# Nanobody design against a BrnT family toxin

The target is a BrnT family toxin from Caulobacterales.

Target sequence: MKVGFDPGKDASNRAKHGLSLADADLGDWKAAFIALDDRRDYGEFRWYAYLPIDGRVHVAIYTERGDVTWMISLRRANAREVRKYDELRRR

Starting nanobody, numbered sequentially rather than by an antibody scheme: QVQLQESGGGLVQAGSSLRLACAATGSIFSLRAMGWYRQAPGKQRGMVAIITSRGRTKYADSVKGRFTISRDNAKNTVYLQMNSLKPEDTATYYCHAQRYTITDRSLDLDSYWGQGTQVTVSS

Predicted starting complex, target first:
């Protein structure tokens, strides 16, 4: 997959969450569960995902720009989110 | 909590139209998006069209200009109008609905699926 991001957002994400936005390229997107959020009408869709990376569930926020997955935020999932991911996977 | 019932599938010739419907019942007030996914044998399930509670729509590139998603708020029903059908549109079509809550620190996501309706397009 093609992953892109704003360098400033990447620096902020590293500071906040200890993760590079580039780490989304290591994710198992086939096992991800994604949601579309357009609460704000900025002319682009924002996607939220439970994304496994190296066996650990993460929460990714991104948009699509052409065939590029444009990352906005990436963090580890909390315990409740991990349980929710496991529940969705069993369906 | 949420039940989705698809209808409108069938066998048609290429170039024909079909209209799928998906009626939602149960705890429907917090649903944020509904849509249609499809799966052909041996393929992964893929997005076809999504409509949000705010009325925004998104389509897979392969169906743009041929398929139209819409909703009827009074009936809690989402429709997929499928025009100019091609053999490659043959698949089981699944209604999908999502509920989620997003804060700075949490994503609480639920997804619901219908049982599917078969669409077969012969050449």
């Amino acid at each position: 997959m093609k992953v892109g991001f704003d360098p400033g957002k990447d620096a902020s994400n590293r500071a906040k969450h200890g993760l590079s936005l580039a780490d989304a390229d290591l994710g198992d997107w086939k096992a991800a569960f994604i949601a579309l959020d357009d609460r704000r009408d900025y002319g682009e869709f924002r996607w939220y995902a439970y994304l496994p990376i190296d066996g650990r569930v993460h929460v990714a926020i991104y948009t699509e720009r052409g065939d590029v997955t444009w990352m906005i935020s990436l963090r580890r999932a909390n315990a409740r989110e991990v349980r929710k991911y496991d529940e969705l996977r069993r369906r | 909590q949420v039940q989705l019932q698809e209808s409108g599938g069938g066998l048609v010739q290429a170039g024909s139209s079909l209209r799928l419907a998906c009626a939602a019942t149960g705890s429907i007030f917090s649903l944020r998006a509904m849509g249609w996914y499809r799966q052909a044998p041996g393929k992964q399930r893929g997005m076809v069209a999504i409509i949000t509670s705010r009325g925004r729509t998104k389509y897979a590139d392969s169906v743009k200009g041929r398929f139209t998603i819409s909703r009827d708020n009074a009936k809690n029903t989402v429709y997929l109008q499928m025009n100019s059908l091609k053999p490659e549109d043959t698949a089981t079509y699944y209604c999908h609905a999502q509920r989620y809550t997003i804060t700075d620190r949490s994503l609480d996501l639920d997804s619901y699926w219908g049982q599917g309706t078969q669409v077969t397009v012969s050449s």

All structures and effects on binding here are a prediction model's best guesses, and none is measured.

1. Swapping L to I at position 107 and L to V at position 109 is predicted to destabilize the complex greatly. In the starting design, which is the first baseline, these CDR3 leucines cover a hydrophobic patch: L107 lies against target Y48, A49, Y50 and V59, and L109 against target F33, A35, Y50 and L88. The variant cannot be placed reliably on the target. Side chains that branch next to the backbone may fit this patch poorly, though the two swaps cannot be judged separately.

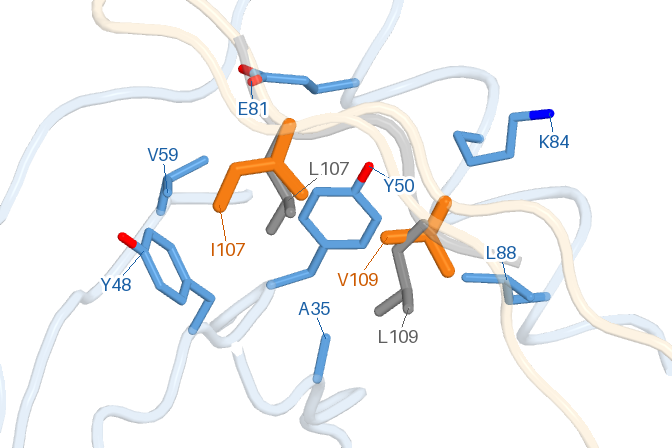
L to I at position 107 and L to V at position 109, with old side chains gray, new ones orange, and target residues including Y48, Y50 and L88 blue. These views use one predicted model apiece and draw its polar contacts as dashes; some don't hold up in repeat predictions, and the text doesn't count them.

2. Relative to the baseline, a variant with R to Q at position 54 and L to Q at position 109 is expected to bind far worse. R54 in CDR2 rests against target D38 and R39, and the variant has no dependable pose to compare. A polar amide in the hydrophobic site of L109 is a plausible cause.

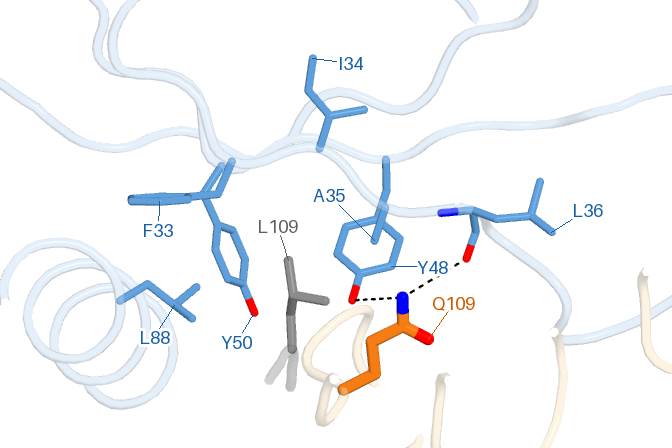
L to Q at position 109, with target F33, A35, Y50 and L88.

3. With R to S at position 105, predicted affinity comes out about even, and the baseline stays. This CDR3 residue hydrogen-bonds to target R75 through its backbone, and serine does the same, so the long charged side chain appears dispensable.

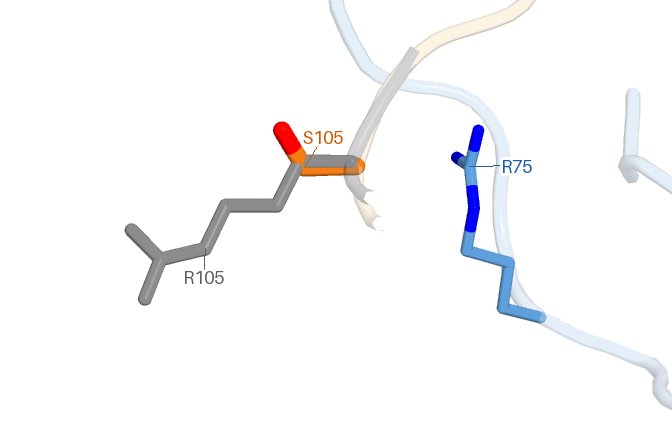
R to S at position 105, with target R75.

4. Grafting Y to F at position 100 and L to N at position 107 onto the baseline greatly loosens its modelled grip. Y100 in CDR3 lies along target A35, L36 and D37 and hydrogen-bonds to the backbone of the latter two. Phenylalanine lacks its hydroxyl, while asparagine brings a polar group to the hydrophobic site of L107. Either could matter, and the variant's pose is too uncertain to tell.

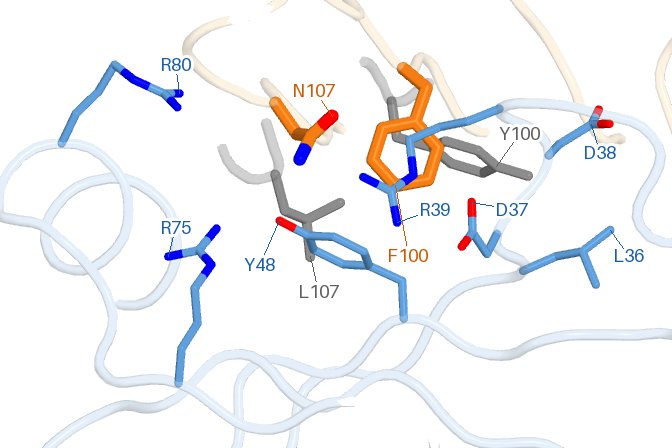
Y to F at position 100 and L to N at position 107, with target L36, D37, Y48 and R75.

5. Swapping R to D at position 54 stabilizes the predicted complex, and this variant becomes the baseline. Aspartate gives up the arginine's contacts with target D38 and R39 and makes no lasting ones itself. Nearby, binder R32 shifts from the like-charged target R39 toward D38, and binder A33 gains contact with target L36 and a backbone hydrogen bond to D38. The benefit therefore seems indirect, perhaps from less crowding of positive charges.

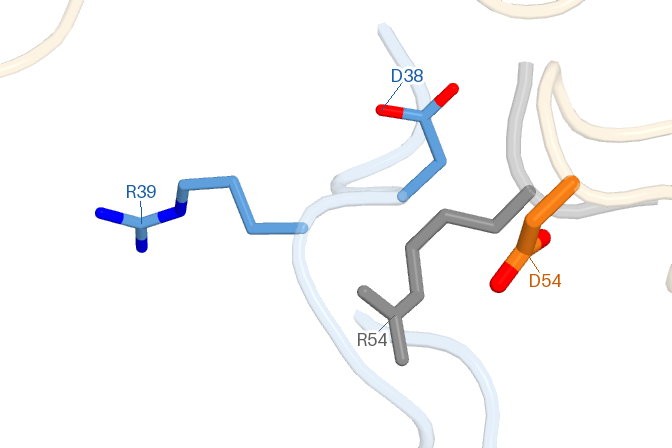
R to D at position 54, with target D38 and R39.

6. Relative to the new baseline, I to F at position 102 with L to V at position 107 is predicted to bind far worse. In CDR3, F102 keeps the contact with target Y48 and adds R39. The shorter V107 retains its backbone hydrogen bonds to target Y50 and E81 but no longer nestles against Y50 and V59. Binder Y100 also loses contact with target A35 and Y48, and L109 with target I34, suggesting a poorer fit across the loop.

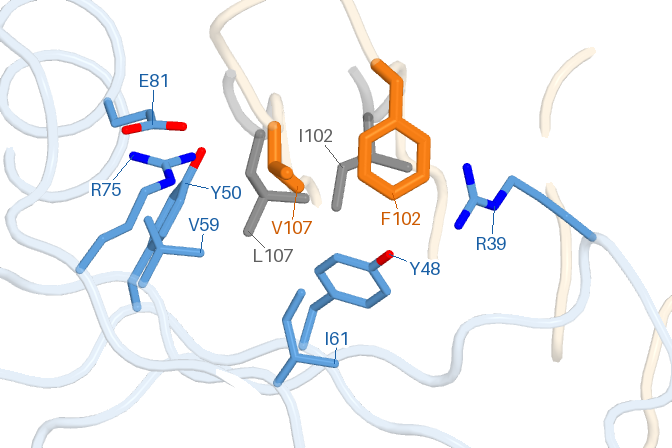
I to F at position 102 and L to V at position 107, with target R39, Y48, Y50 and V59.

7. With D to R at position 54 and I to F at position 102, computed affinity comes out behind the baseline. R54 reaches target D38 and the backbone of R39, and F102 again adds contact with R39. However, binder A33 loses its hydrogen bond to target D38, and binder R56 trades its bonds to the target backbone for a salt bridge with D41. These losses may outweigh the gains.

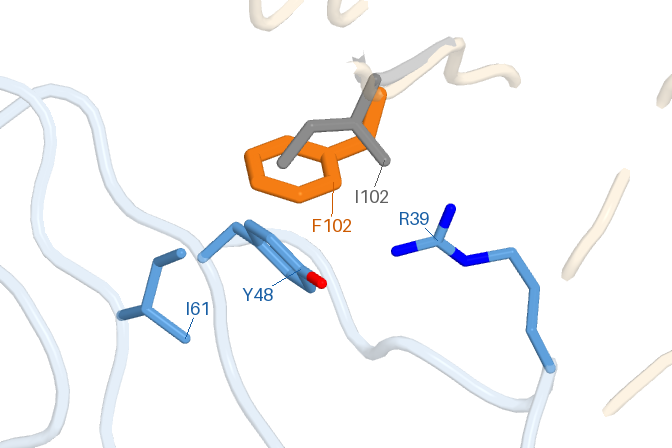
I to F at position 102, with target R39, Y48 and I61.

8. Introducing R to Y at position 56 greatly loosens the baseline's predicted grip. This CDR2 arginine hydrogen-bonds to the backbone of target D38 and R40 and touches D41. Tyrosine instead lies against target F45 and W47 and bonds to E64, while binder A33 loses hold of target L36 and D38. The acidic target loop seems better served by a flexible, positive hydrogen-bond donor.

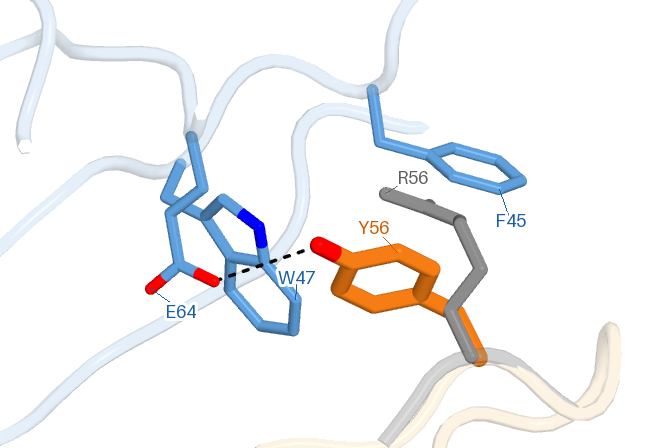
R to Y at position 56, with target F45, W47 and E64 and the old binder laid onto the new pose.

9. Swapping A to L at position 33 and Q to E at position 98 strongly destabilizes the modelled complex. In CDR1, L33 still touches target L36 but lacks the alanine's backbone bond to D38. In CDR3, Q98 sits against target A35 and L36 and bonds to the L36 backbone, whereas E98 only grazes that strand. Glutamate cannot donate a hydrogen bond as glutamine does, which may contribute, as may the bulk of leucine.

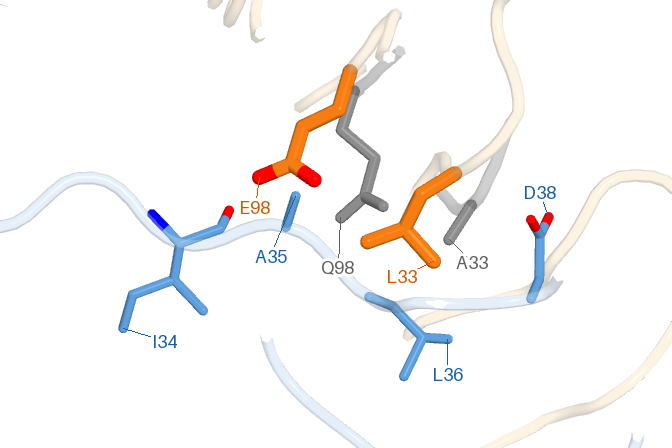
A to L at position 33 and Q to E at position 98, with target I34, A35, L36 and D38.

10. Compared with the baseline, L to F at position 109 with Y to R at position 112 is expected to bind far worse. F109 keeps the leucine's hydrophobic contacts and adds target L88, but loses its backbone bond to Y50. Where Y112 only brushes target R91, R112 sets a like charge beside it. Binder D110 also loses its salt bridge with target K84. A displaced backbone and charge repulsion are both plausible causes.

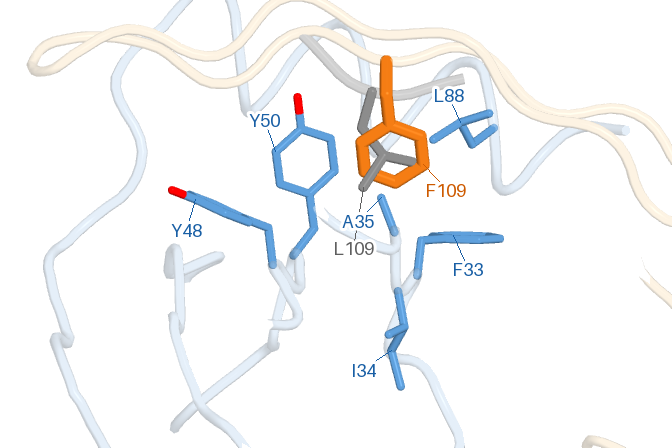
L to F at position 109, with target F33, A35, Y50 and L88.

11. With T to R at position 52 and L to I at position 107, predicted affinity falls far behind the baseline. T52 in CDR2 sits against target D38, and L107 against target Y48, Y50 and V59. No trustworthy pose emerges for the variant. Arginine may be too large despite its complementary charge, or isoleucine may be a poor shape for its site.

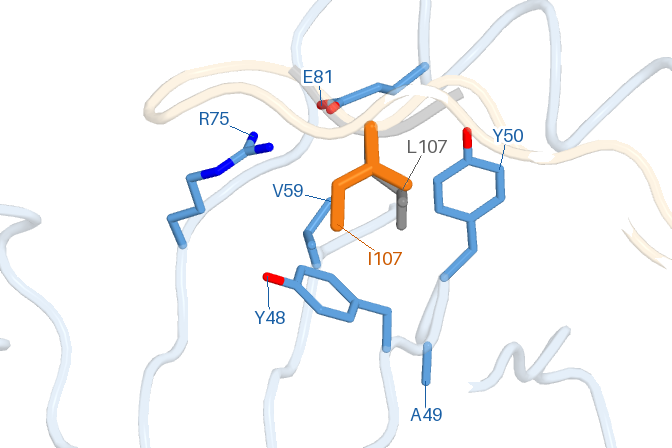
L to I at position 107, with target Y48, Y50, V59 and E81.

12. Grafting Q to N at position 98 and R to K at position 105 onto the baseline loosens its computed grip. N98 keeps the hydrogen bond to the backbone of target L36 but no longer rests against that residue. K105 keeps a backbone bond to target N78 and loses the one to R75, and binder K58 leaves target W47. Since position 105 tolerates serine in step 3, the shorter amide at 98 is the likelier cause, though it is not tested alone.

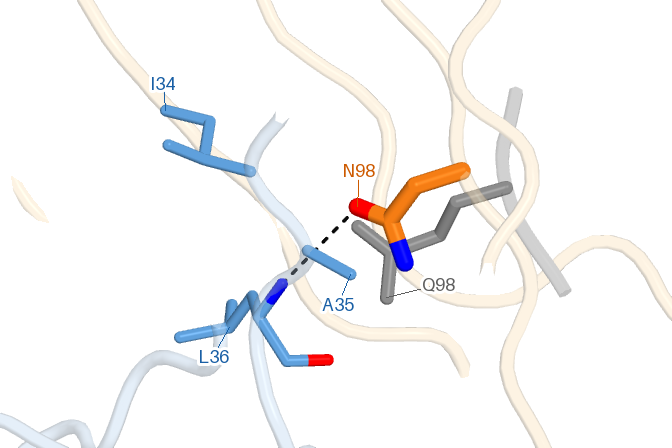
Q to N at position 98, with target I34, A35 and L36.

13. Swapping S to H at position 106 and L to K at position 109 is predicted to destabilize the complex severely. S106 only skims target R75, N78, R80 and E81, while L109 sits among target F33, I34, A35 and Y50. The variant finds no reliable placement, possibly because lysine puts a charge into that hydrophobic site.

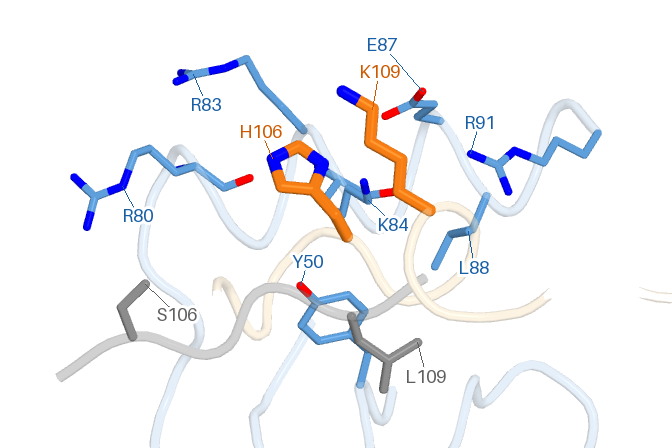
S to H at position 106 and L to K at position 109, laid onto the earlier design's pose, with target Y50, R80, K84 and L88.

14. Relative to the baseline, R to T at position 32 with Y to L at position 100 is predicted to bind better, and both swaps carry forward. In CDR1, T32 stays against target D38 without the arginine's salt bridge. L100 keeps contact with target A35, D37 and Y48 but gives up R39 and the tyrosine's hydrogen bonds to D37 and D38. Binder R56 now forms a salt bridge with target D38, and I102 reaches target D37, although binder D54 ends up near the like-charged D38. Hydrophobic contact seems sufficient at position 100, but neither swap can take the credit alone.

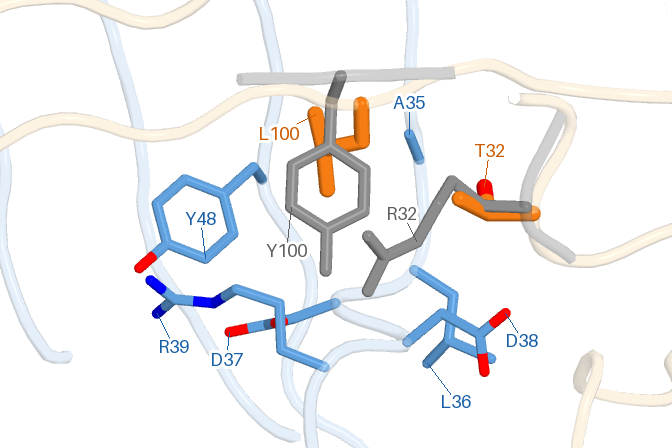
R to T at position 32 and Y to L at position 100, with target A35, D37, D38 and Y48.

15. With I to F at position 102 and L to V at position 107, modelled affinity comes out about even with the new baseline, which stays. F102 keeps target R39 and Y48 but loses D37, and V107 again withdraws its side chain from target Y50 and V59. This time binder S106 gains a hydrogen bond to target N78 and contact with E81, which may compensate. The contrast with step 6 suggests that the cost of this pair depends on the surrounding sequence.

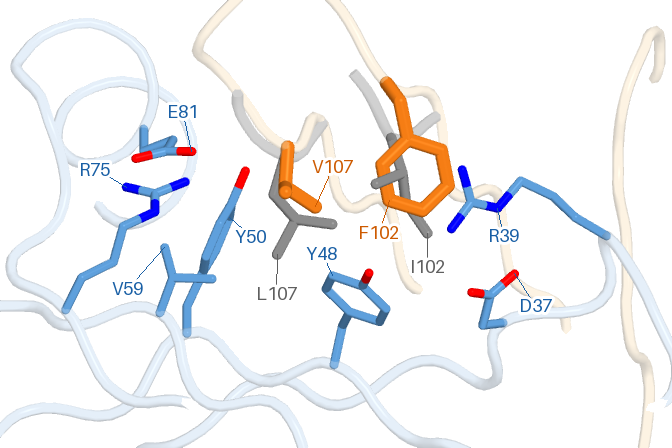
I to F at position 102 and L to V at position 107, with target D37, R39, Y48, Y50 and V59.

16. Introducing T to D at position 103 leaves the predicted grip essentially unchanged, and the swap is not kept. Neither residue makes a lasting contact with the target from this CDR3 position, so the added charge presumably has little to act on.

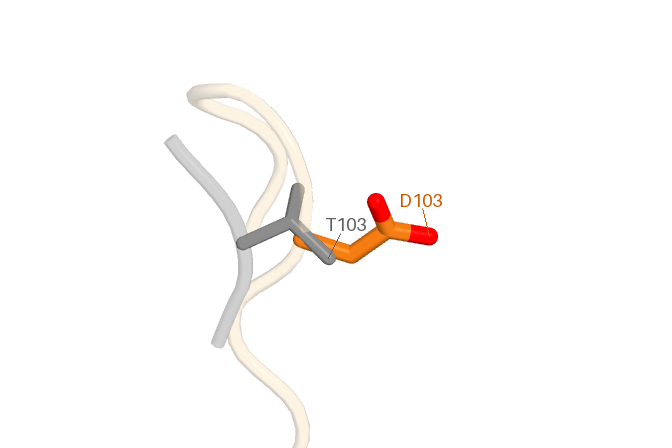
T to D at position 103, with no target residue close enough to draw.

17. Swapping D to R at position 54 and R to S at position 99 stabilizes the computed complex, and both join the baseline. R54 replaces a repulsive charge near target D38 with direct contact and hydrogen bonds to the backbone of D38 and R39. Binder T52 gains a bond to target D38 and binder I50 reaches target L36, while binder T32 and A33 lose their contacts. Position 99 has no stable contact before or after. Charge matching at 54 is the visible explanation, though an indirect effect of S99 remains possible.

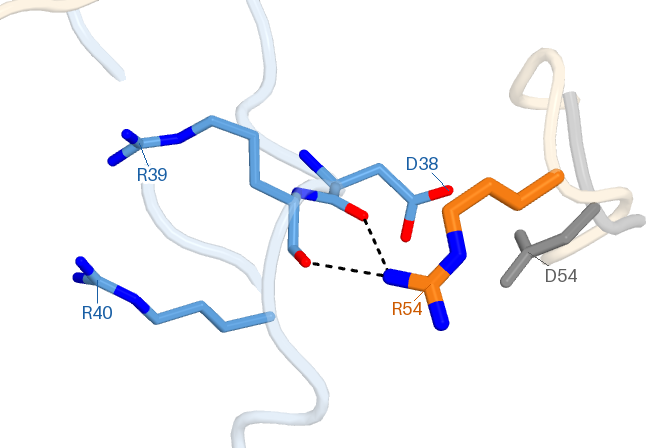
D to R at position 54, with target D38, R39 and R40.

18. Relative to that baseline, I to T at position 28 with Q to D at position 98 is expected to bind worse. Position 28 in CDR1 makes no persistent contact either way. D98 keeps a hydrogen bond to the backbone of target L36 but, like N98, no longer lies against that residue. Binder I50 and T52 lose target L36 and D38 as T32 and A33 regain contact. The shorter reach at 98 may again be responsible.

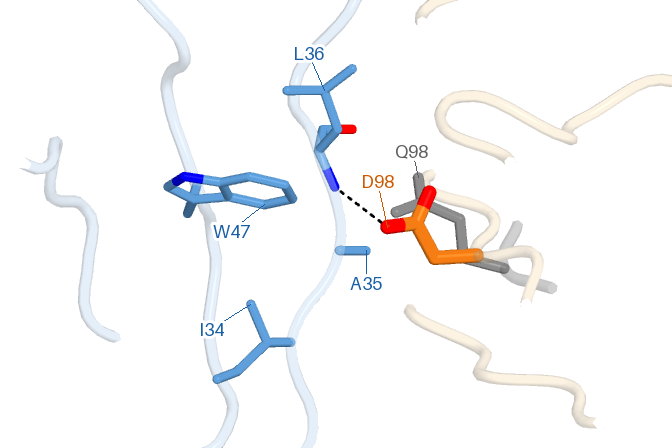
Q to D at position 98, with target I34, A35, L36 and W47.

The best design overall comes from step 17 and is predicted to bind far better than the start, with a confidently modelled interface. It carries R to T at position 32, R to S at position 99 and Y to L at position 100, with position 54 back to arginine.

Final sequence: QVQLQESGGGLVQAGSSLRLACAATGSIFSLTAMGWYRQAPGKQRGMVAIITSRGRTKYADSVKGRFTISRDNAKNTVYLQMNSLKPEDTATYYCHAQSLTITDRSLDLDSYWGQGTQVTVSS

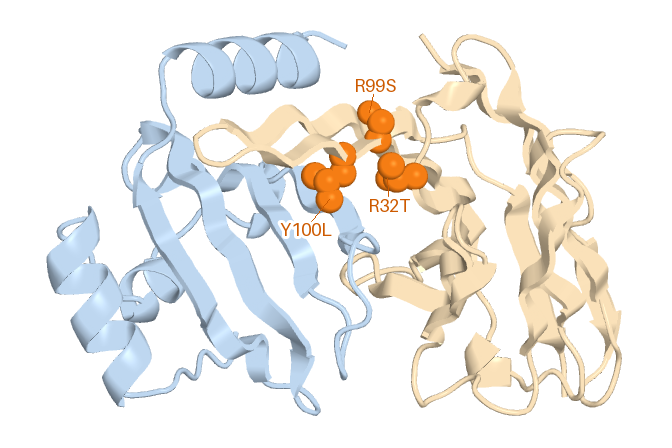
The whole final complex, with the target pale blue, the binder pale orange and side chains that differ from the start as orange spheres.

Against this target, the predictions favor a CDR3 that covers the hydrophobic surface around target F33, A35, Y48, Y50 and V59. Leucines at binder positions 107 and 109 supply both nonpolar contact and backbone hydrogen bonds, and L100 and I102 extend the cover toward target D37. Glutamine at 98 appears to have the length and polarity suited to the strand at target L36. Binder positions 103 and 105 look more permissive.

The predictions also favor complementary charges around that surface. Binder R54 and R56, with the small polar T52, engage the loop at target D38, although the preference at 54 depends on context: aspartate does better in the starting sequence. Binder K58 pairs with target E64, D108 with target K84, and D110 with target K84 and R91, but no step varies these three.

The predictions argue most directly against tyrosine at 56. On the evidence of paired swaps, they also disfavor replacing L109, putting isoleucine or asparagine at 107, making 98 shorter or acidic, adding bulk at binder positions 33 or 52, and placing a positive charge beside target R91.